# Stepwise mutation of a minibinder against a Pseudoalteromonas DUF1877 protein

The target is a DUF1877 family protein from Pseudoalteromonas, possibly a single domain of it. The binder is an 88-residue minibinder.

Target sequence: MSMIASLKSISESQLSEMIEAPSKLVSYLYDDESGKVCVMDKAWHGIHFLLNGSAWSSVSIEGSIFLGGVPVSDEDVGYGPARYFTAEQTKEISAGLQKISENDLLVKYLSLVEEPEIYPGFEDNEVDRNYITQNFAHLKTFVEGLAKSGDCLLSFMH

Starting binder sequence: MSKARVRVERDGVVVSVWAIEDERGEVLVFVTIRRPDGRYVYYAGPSPDPDDPYALVRDPARLTAFARVVAADPRARRSTDVEVRLPR

In silico complex, binder last:
């Protein structure tokens, strides 16, 4: 099955509501149109590796965006729980991401190609390199927007 | 996709696991461990048993043992998780 990563904005008050009433979370993720959404598709694990140097560990808060954060609940929203970052953490993530150019991200790209644990696997070609950098640029723009608006960040897979 | 849940009686800890097979045939697991104060520990990674990749969702004793290992790892308790691997 495909594993697609997405990020969605949520206000502090809405996040508190979801933590207290988790049954509302799936409807918020998929039906609410007020939150901003960034679809990271299958780029998430490649970007994770390039930020962290490993398939499953994180070395920074910005490196934890896809596999870290605090579960909102144990409710399944697709492939496991949605996880959140506070507004302050979202600002920290944005600050960390903004220090990294697309060229900086690609320094370890050949190591990514060679890593067998990375979903879905990446090849040493321009198509996959551009897929990674285009999604990383979208990620940076999205998180910066949330940091400026003071929103919390939801991270989930579907 | 398969999932399971167990309550560890001592502290009221609730453990949930999701086991997902991707299109390459690799089984990945996501685990949450909810503490009584509402805080979570979260793990995501390959199945710890490649010969029985769904063991955590099918065997409550295996899930409880795995959850205790994850909860005891200081790195797994932080919001910026580090690599958590179980011995084979």
């Amino acid at each position: 099955m495909s594993m697609i990563a997405s990020l969605k904005s949520i206000s502090e008050s809405q996040l508190s509501e979801m933590i207290e009433a988790p049954s509302k979370l799936v409807s918020y993720l998929y039906d609410d149109e007020s939150g901003k959404v960034c679809v990271m598709d299958k780029a998430w694990h490649g970007i994770h590796f390039l930020l962290n140097g490993s398939a499953w560990s994180s070395v920074s808060i910005e490196g934890s965006i896809f596999l870290g954060g605090v579960p909102v609940s144990d409710e399944d929203v697709g492939y496991g729980p949605a996880r959140y970052f506070t507004a302050e953490q979202t600002k920290e993530i944005s600050a960390g991401l903004q220090k990294i150019s697309e060229n900086d991200l690609l320094v370890k790209y050949l190591s990514l190609v060679e890593e067998p644990e990375i979903y879905p696997g990446f090849e040493d070609n321009e198509v996959d390199r551009n897929y990674i950098t285009q999604n990383f640029a979208h990620l940076k723009t999205f998180v910066e927007g949330l940091a400026k608006s003071g929103d919390c960040l939801l991270s989930f897979m579907h | 996709m398969s999932k399971a849940r167990v309550r560890v009686e001592r502290d009221g800890v609730v453990v949930s696991v999701w086991a997902i097979e991707d299109e390459r045939g690799e089984v990945l697991v996501f685990v949450t461990i909810r503490r009584p104060d509402g805080r979570y520990v979260y793990y995501a990674g390959p199945s710890p048993d490649p010969d029985d990749p769904y063991a955590l969702v099918r065997d409550p004793a295996r899930l409880t043992a795995f959850a205790r290992v994850v909860a005891a790892d200081p790195r797994a308790r932080r919001s910026t998780d580090v690599e958590v691997r179980l011995p084979r």

The site consists mostly of target loops. It includes an acidic patch at D74 and D76, nonpolar surface around M3, W56, L67, P71, Y79 and P81, and a loop carrying Y119 and P120. The binder meets it with four strands and nearby loops.

All structures and binding outcomes here come from computation, with no experimental measurement behind them. Each step mutates the working design, the best binder so far, and is compared with it.

## 1. Positions 22 and 32

Changing D to T at position 22 and T to S at position 32 is predicted to diminish binding. Binder D22, on strand 2, rests against target Y119, which T22 only grazes. On strand 3, T32 covers target P71 and P81, whereas serine, a methyl group smaller, hardly reaches P81. The binder also shifts, and this step alone cannot separate the mutations. Neither is kept.

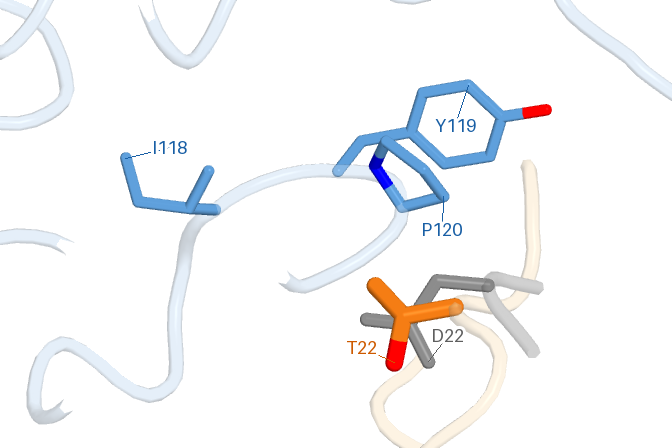
D to T at position 22 near target I118, Y119 and P120, with the old binder overlaid on the new pose, the old side chain gray, the new one orange and target residues blue. Only one of the repeated predictions is pictured each time, with dashes for its possible hydrogen bonds; the description keeps to bonds found in a majority of the models.

## 2. Positions 22 and 40

D to L at position 22 with Y to E at position 40 is predicted to be severely damaging. Binder Y40, on strand 4, lies against target P71 and S73 and hydrogen-bonds to the D74 backbone. The mutant cannot be placed reliably, so its contacts are unknown. A carboxylate near the acidic patch may be unfavorable, but the leucine could also contribute.

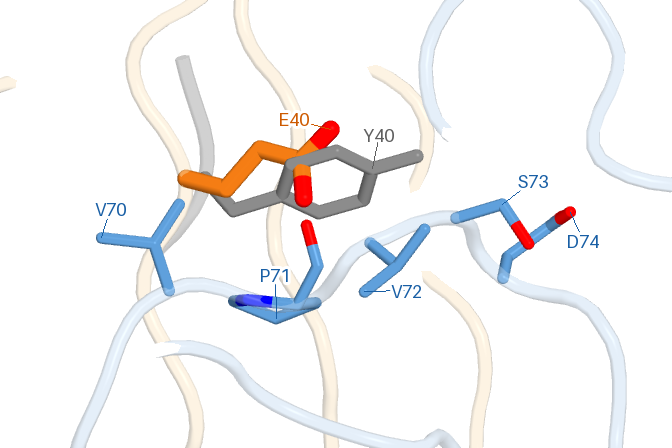
Y to E at position 40, with target V70 through D74.

## 3. Positions 22 and 42

Combining D to T at position 22 with Y to A at position 42 is predicted to be damaging. Binder Y42, on strand 4, spans target L67, P71, P81 and R83. In the shifted mutant, neither new residue holds a steady contact. Binder Y40 reaches target V70 and binder A44 reaches target L67, apparently too little to replace a broad aromatic ring.

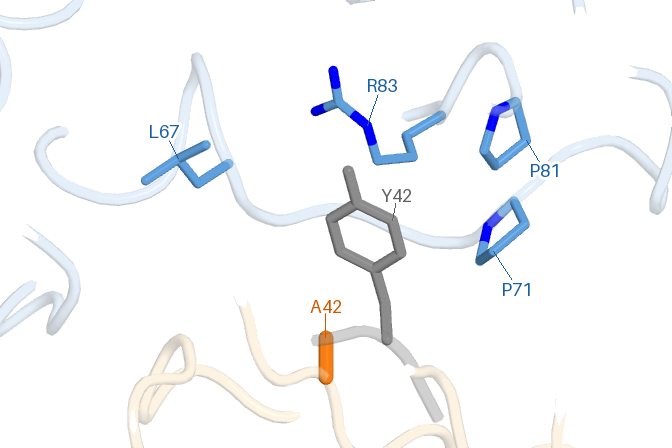
Y to A at position 42, with target L67, P71, P81 and R83.

## 4. Position 23

The mutation E to D at position 23 is predicted to diminish binding. This binder loop residue keeps its salt bridge to target K42 and now touches P120, but gives up its hydrogen bond and packing with Y119. Backbone bonding to target M1 also disappears. Since the charge is unchanged, shorter reach is a likely cause.

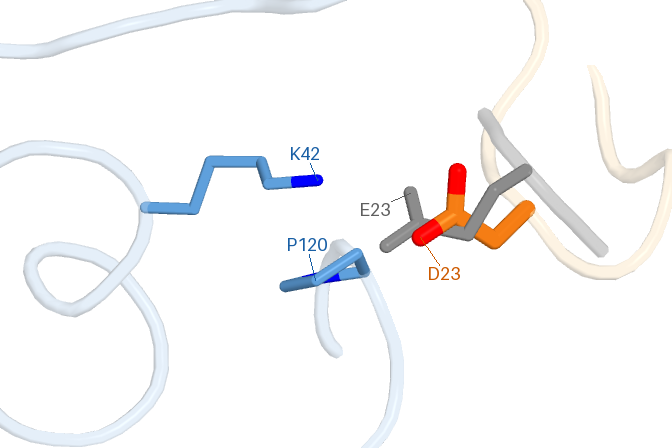
E to D at position 23 near target K42 and P120, with the old binder overlaid on the new pose.

## 5. Position 22

On its own, D to T at position 22 is predicted to boost binding greatly, and it enters the working design. Threonine lies against target Y119, as aspartate does, but the binder shifts. Binder K3 gains a hydrogen bond to the target G78 backbone and contact with Y79, and the M1 residues of the two chains meet, while binder E21 loses its backbone bond to target M1.

An uncharged, beta-branched residue may suit this strand better. Because steps 1 and 3 also contain T22, their losses now point to the smaller side chains at positions 32 and 42.

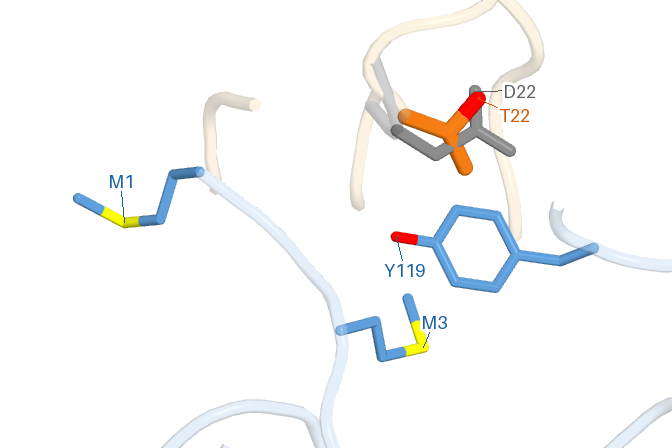
D to T at position 22, with target M1, M3 and Y119.

## 6. Positions 20 and 45

Together, I to L at position 20 and G to E at position 45 are predicted to diminish binding sharply. Leucine on strand 2 keeps isoleucine's contacts with target M3 and Y79, and position 45 on strand 4 only skims target W56 either way. The pose moves, and binder F30 leaves target G80. The local contacts do not explain so large a loss.

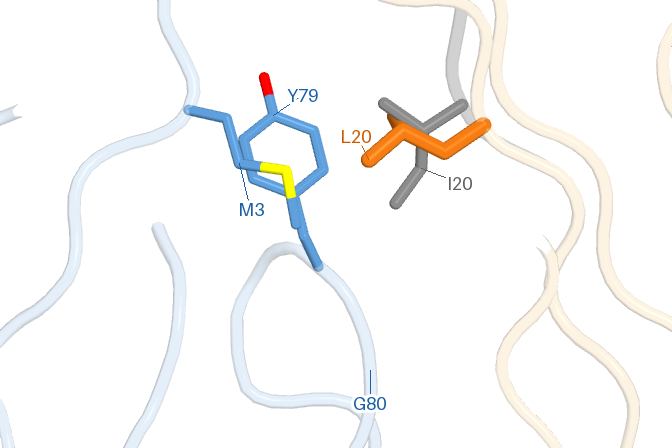
I to L at position 20, with target M3, Y79 and G80.

## 7. Position 88

R to Y at position 88 is predicted to be tolerated, with essentially no change. Neither side chain at the binder's C-terminus engages the target steadily, which probably explains the indifference. The working design retains R88.

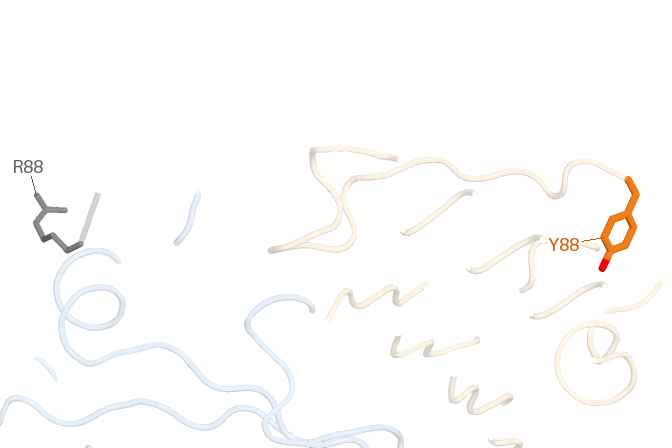
R to Y at position 88, with the old binder overlaid on the new pose and no target residue near enough to draw.

## 8. Position 3

Mutating K to L at position 3 is predicted to be highly damaging. Binder K3, on strand 1, forms a salt bridge with target D76, hydrogen-bonds to the G78 backbone and leans on Y79. Leucine preserves only the Y79 contact, and in the altered pose binder S16 and W18 lose interactions with the acidic patch. The charged amino group therefore seems to be what matters.

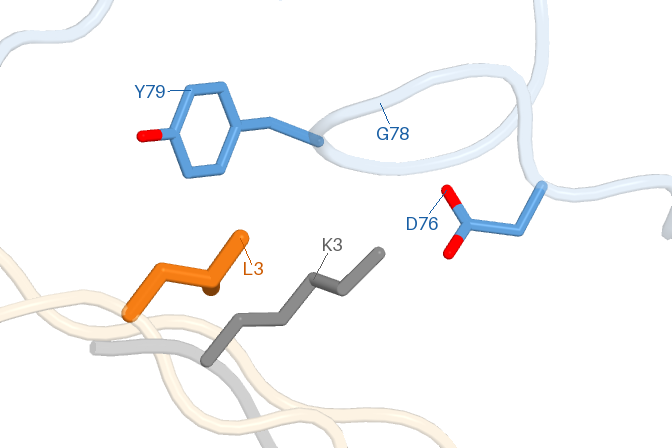
K to L at position 3, with target D76, G78 and Y79.

## 9. Positions 45 and 79

With G to R at position 45 and S to L at position 79, binding is predicted to diminish steeply. Binder R45 scarcely meets target W56, while L79 loses the loop serine's hydrogen bond to the target G69 backbone. The binder moves and sheds packing against target M3, Y79 and G80. As in step 6, replacing G45 may disturb the pose, but neither step isolates it.

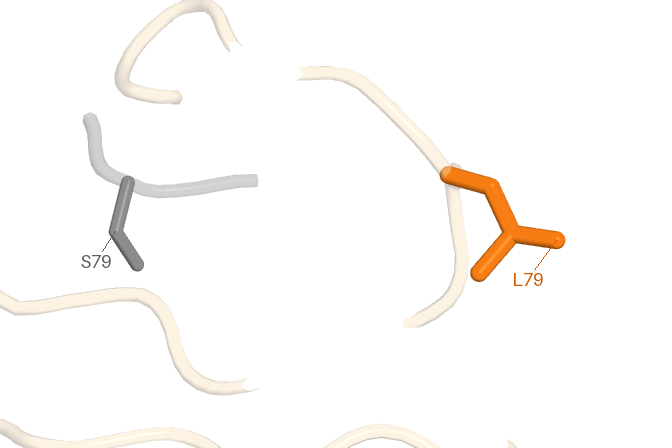
S to L at position 79, with the old binder overlaid on the new pose and no target residue within drawing range.

## 10. Position 23

E to M at position 23 is predicted to be strongly damaging. Glutamate hydrogen-bonds to target Y119 and lies against it. Methionine instead sits by target G121 and E123, with a backbone bond to P120, and the displaced binder loses the salt bridge from its R5 to target D74. Taken with step 4, this suggests that engaging Y119 needs both glutamate's length and its polar tip.

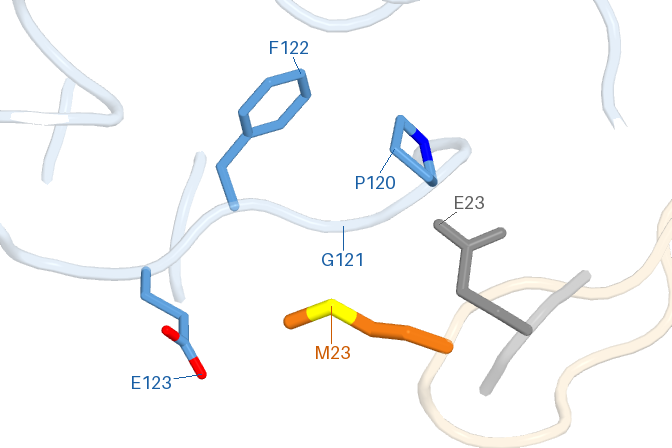
E to M at position 23 near target P120 through E123, with the old binder overlaid on the new pose.

## 11. Position 24

Changing R to K at position 24 is predicted to diminish binding. From a binder loop, R24 hydrogen-bonds to the backbone of target P116, I118 and P120, whereas lysine only brushes that stretch. Both are positive, so the likely difference is arginine's guanidinium group, which can span neighboring carbonyls.

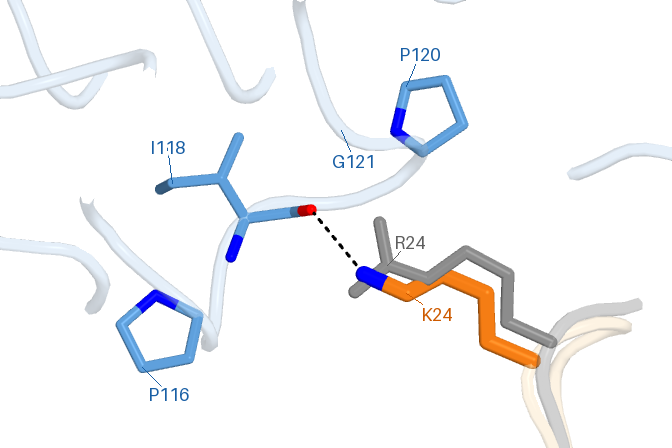
R to K at position 24, with target P116, I118, P120 and G121.

## 12. Position 1

The mutation M to Q at position 1 is predicted to be damaging. The binder's methionine nestles among target M1, S2, M3, Y79 and Y119. Glutamine makes no lasting contact, and nearby binder K3 lets go of target G78 and Y79. A polar amide appears poorly suited to this largely nonpolar cluster.

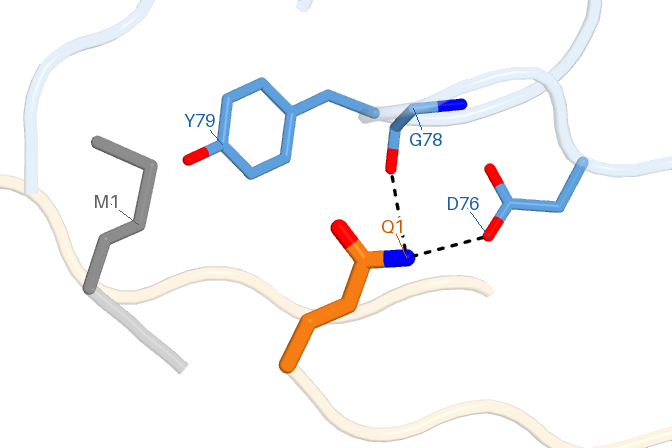
M to Q at position 1 near target D76, G78 and Y79, with the old binder overlaid on the new pose.

## 13. Positions 7 and 22

Pairing R to I at position 7 with T to N at position 22 is predicted to diminish binding markedly. Isoleucine removes a salt bridge from binder strand 1 to target D74. Asparagine keeps contact with target Y119 and adds M3, though it generally favors strands less than threonine does. Binder W18 and Y40 also lose hydrogen bonds to the acidic patch. Either mutation could be responsible.

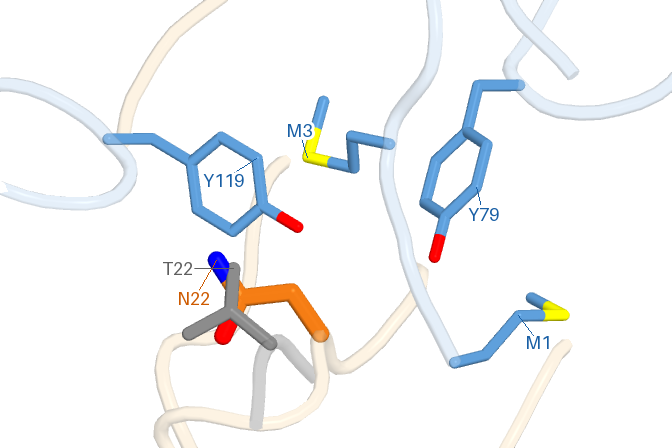
T to N at position 22, with target M1, M3, Y79 and Y119.

## 14. Position 82

V to Y at position 82 is predicted to be neutral and is not carried forward. The binder's loop valine only just reaches target S64 and F85. Tyrosine settles against target S64, G68 and G69 and adds a backbone hydrogen bond with Q89. These extra contacts bring no computed benefit, for reasons the structure leaves open.

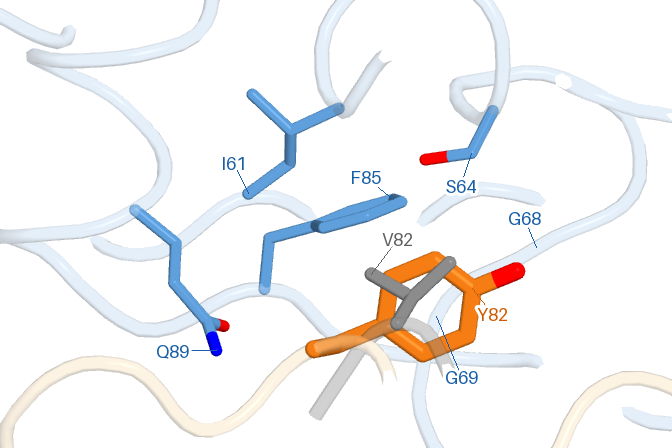
V to Y at position 82, with target I61, S64, G68, G69, F85 and Q89.

## 15. Positions 16 and 24

S to F at position 16 plus R to K at position 24 is predicted to be very damaging. Phenylalanine on strand 2 cannot make serine's hydrogen bond to target D74, and binder R5 and W18 also disengage from D74 as the pose changes. Lysine retains only arginine's hold on target P120. The loss exceeds that from lysine alone in step 11, suggesting an added cost from the bulky ring.

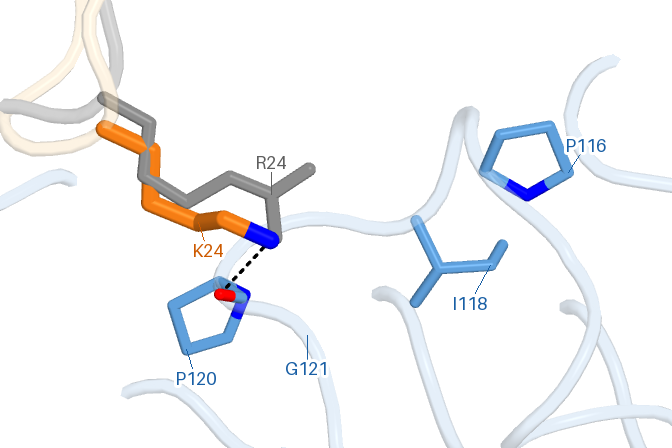
R to K at position 24, with target P116, I118, P120 and G121.

## 16. Positions 16 and 78

After S to N at position 16 and R to I at position 78, binding is predicted to diminish. Asparagine still hydrogen-bonds to target D74, although binder R5 loses its salt bridge there and binder W18 its packing. The loop arginine bonds to the target W56 backbone and touches L67, while isoleucine merely grazes S58. Crowding at D74 and loss of the arginine are both plausible causes.

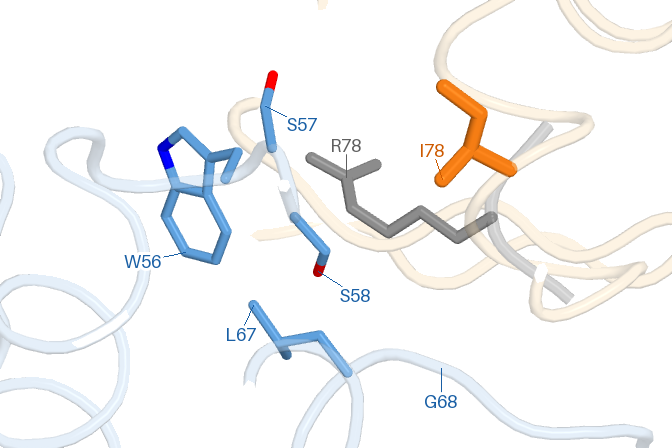
R to I at position 78, with target W56, S57, S58, L67 and G68.

## 17. Positions 54 and 79

Y to L at position 54 with S to G at position 79 is predicted to be advantageous, and both join the working design. Position 54, in the binder's first helix, has no steady target contact before or after, and glycine drops the hydrogen bond to target G69.

Elsewhere, binder L28, Y40 and Y42 gain packing against target W44, D74 and G68, respectively, while binder F30 leaves target G80. The benefit thus seems indirect and cannot be assigned to either mutation. It also suggests that the lost serine bond alone does not explain step 9.

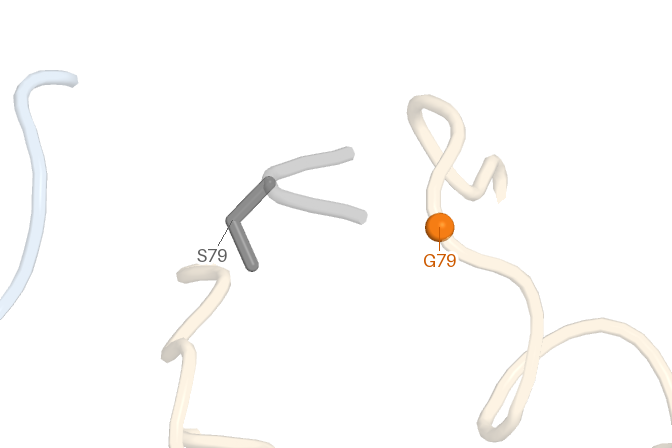
S to G at position 79, with the old binder overlaid on the new pose and no target residue close enough to show.

## 18. Position 42

Mutating Y to R at position 42 is predicted to diminish binding substantially. Arginine hydrogen-bonds to the target L67 backbone and still touches P71 and R83, but loses tyrosine's packing on L67, G68 and P81. It also puts a positive charge beside target R83, and several binder contacts with target D74 lapse. As with alanine, the missing ring probably matters, here compounded by repulsion.

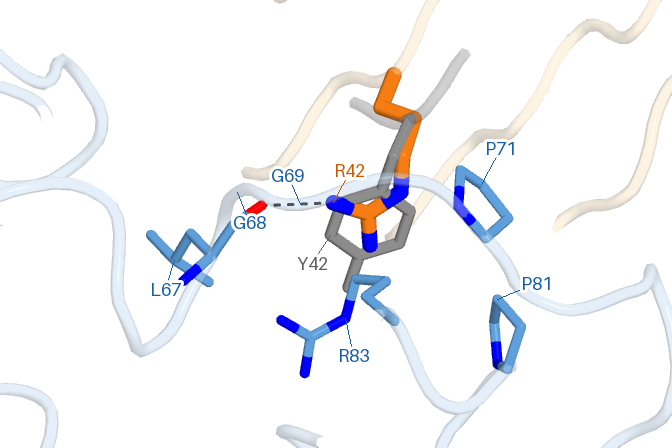
Y to R at position 42, with target L67, G68, G69, P71, P81 and R83.

## The final design and what the target favors

The best design is that of step 17, carrying D to T at position 22, Y to L at position 54 and S to G at position 79. Its interface is modelled with confidence, and it is predicted to bind far better than the starting binder.

Final binder sequence: MSKARVRVERDGVVVSVWAIETERGEVLVFVTIRRPDGRYVYYAGPSPDPDDPLALVRDPARLTAFARVVAADPRARRGTDVEVRLPR

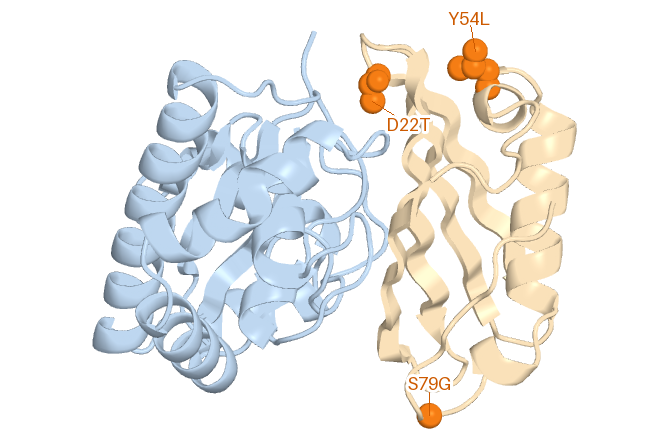
The final complex, with the target pale blue, the binder pale orange and side chains that differ from the start as orange spheres.

Opposite target D74 and D76, the predictions favor positive and hydrogen-bonding binder residues: K3, R5, R7 and a small polar S16. Of these, only K3 is tested alone. Across the nonpolar surface, they favor a ring at binder position 42, threonine at 32 and methionine at 1, with binder W18, I20, L28, F30 and Y40 supplying further modelled packing. At the loop bearing target Y119, they favor binder T22, E23 and R24.

The predictions argue against removing charge near the acidic patch, shrinking the side chains over target P71 and P81, or placing a positive group beside target R83. Even charge-preserving swaps are disfavored at binder positions 23 and 24, and glycine remains the safer choice at 45, though that evidence comes only from paired mutations.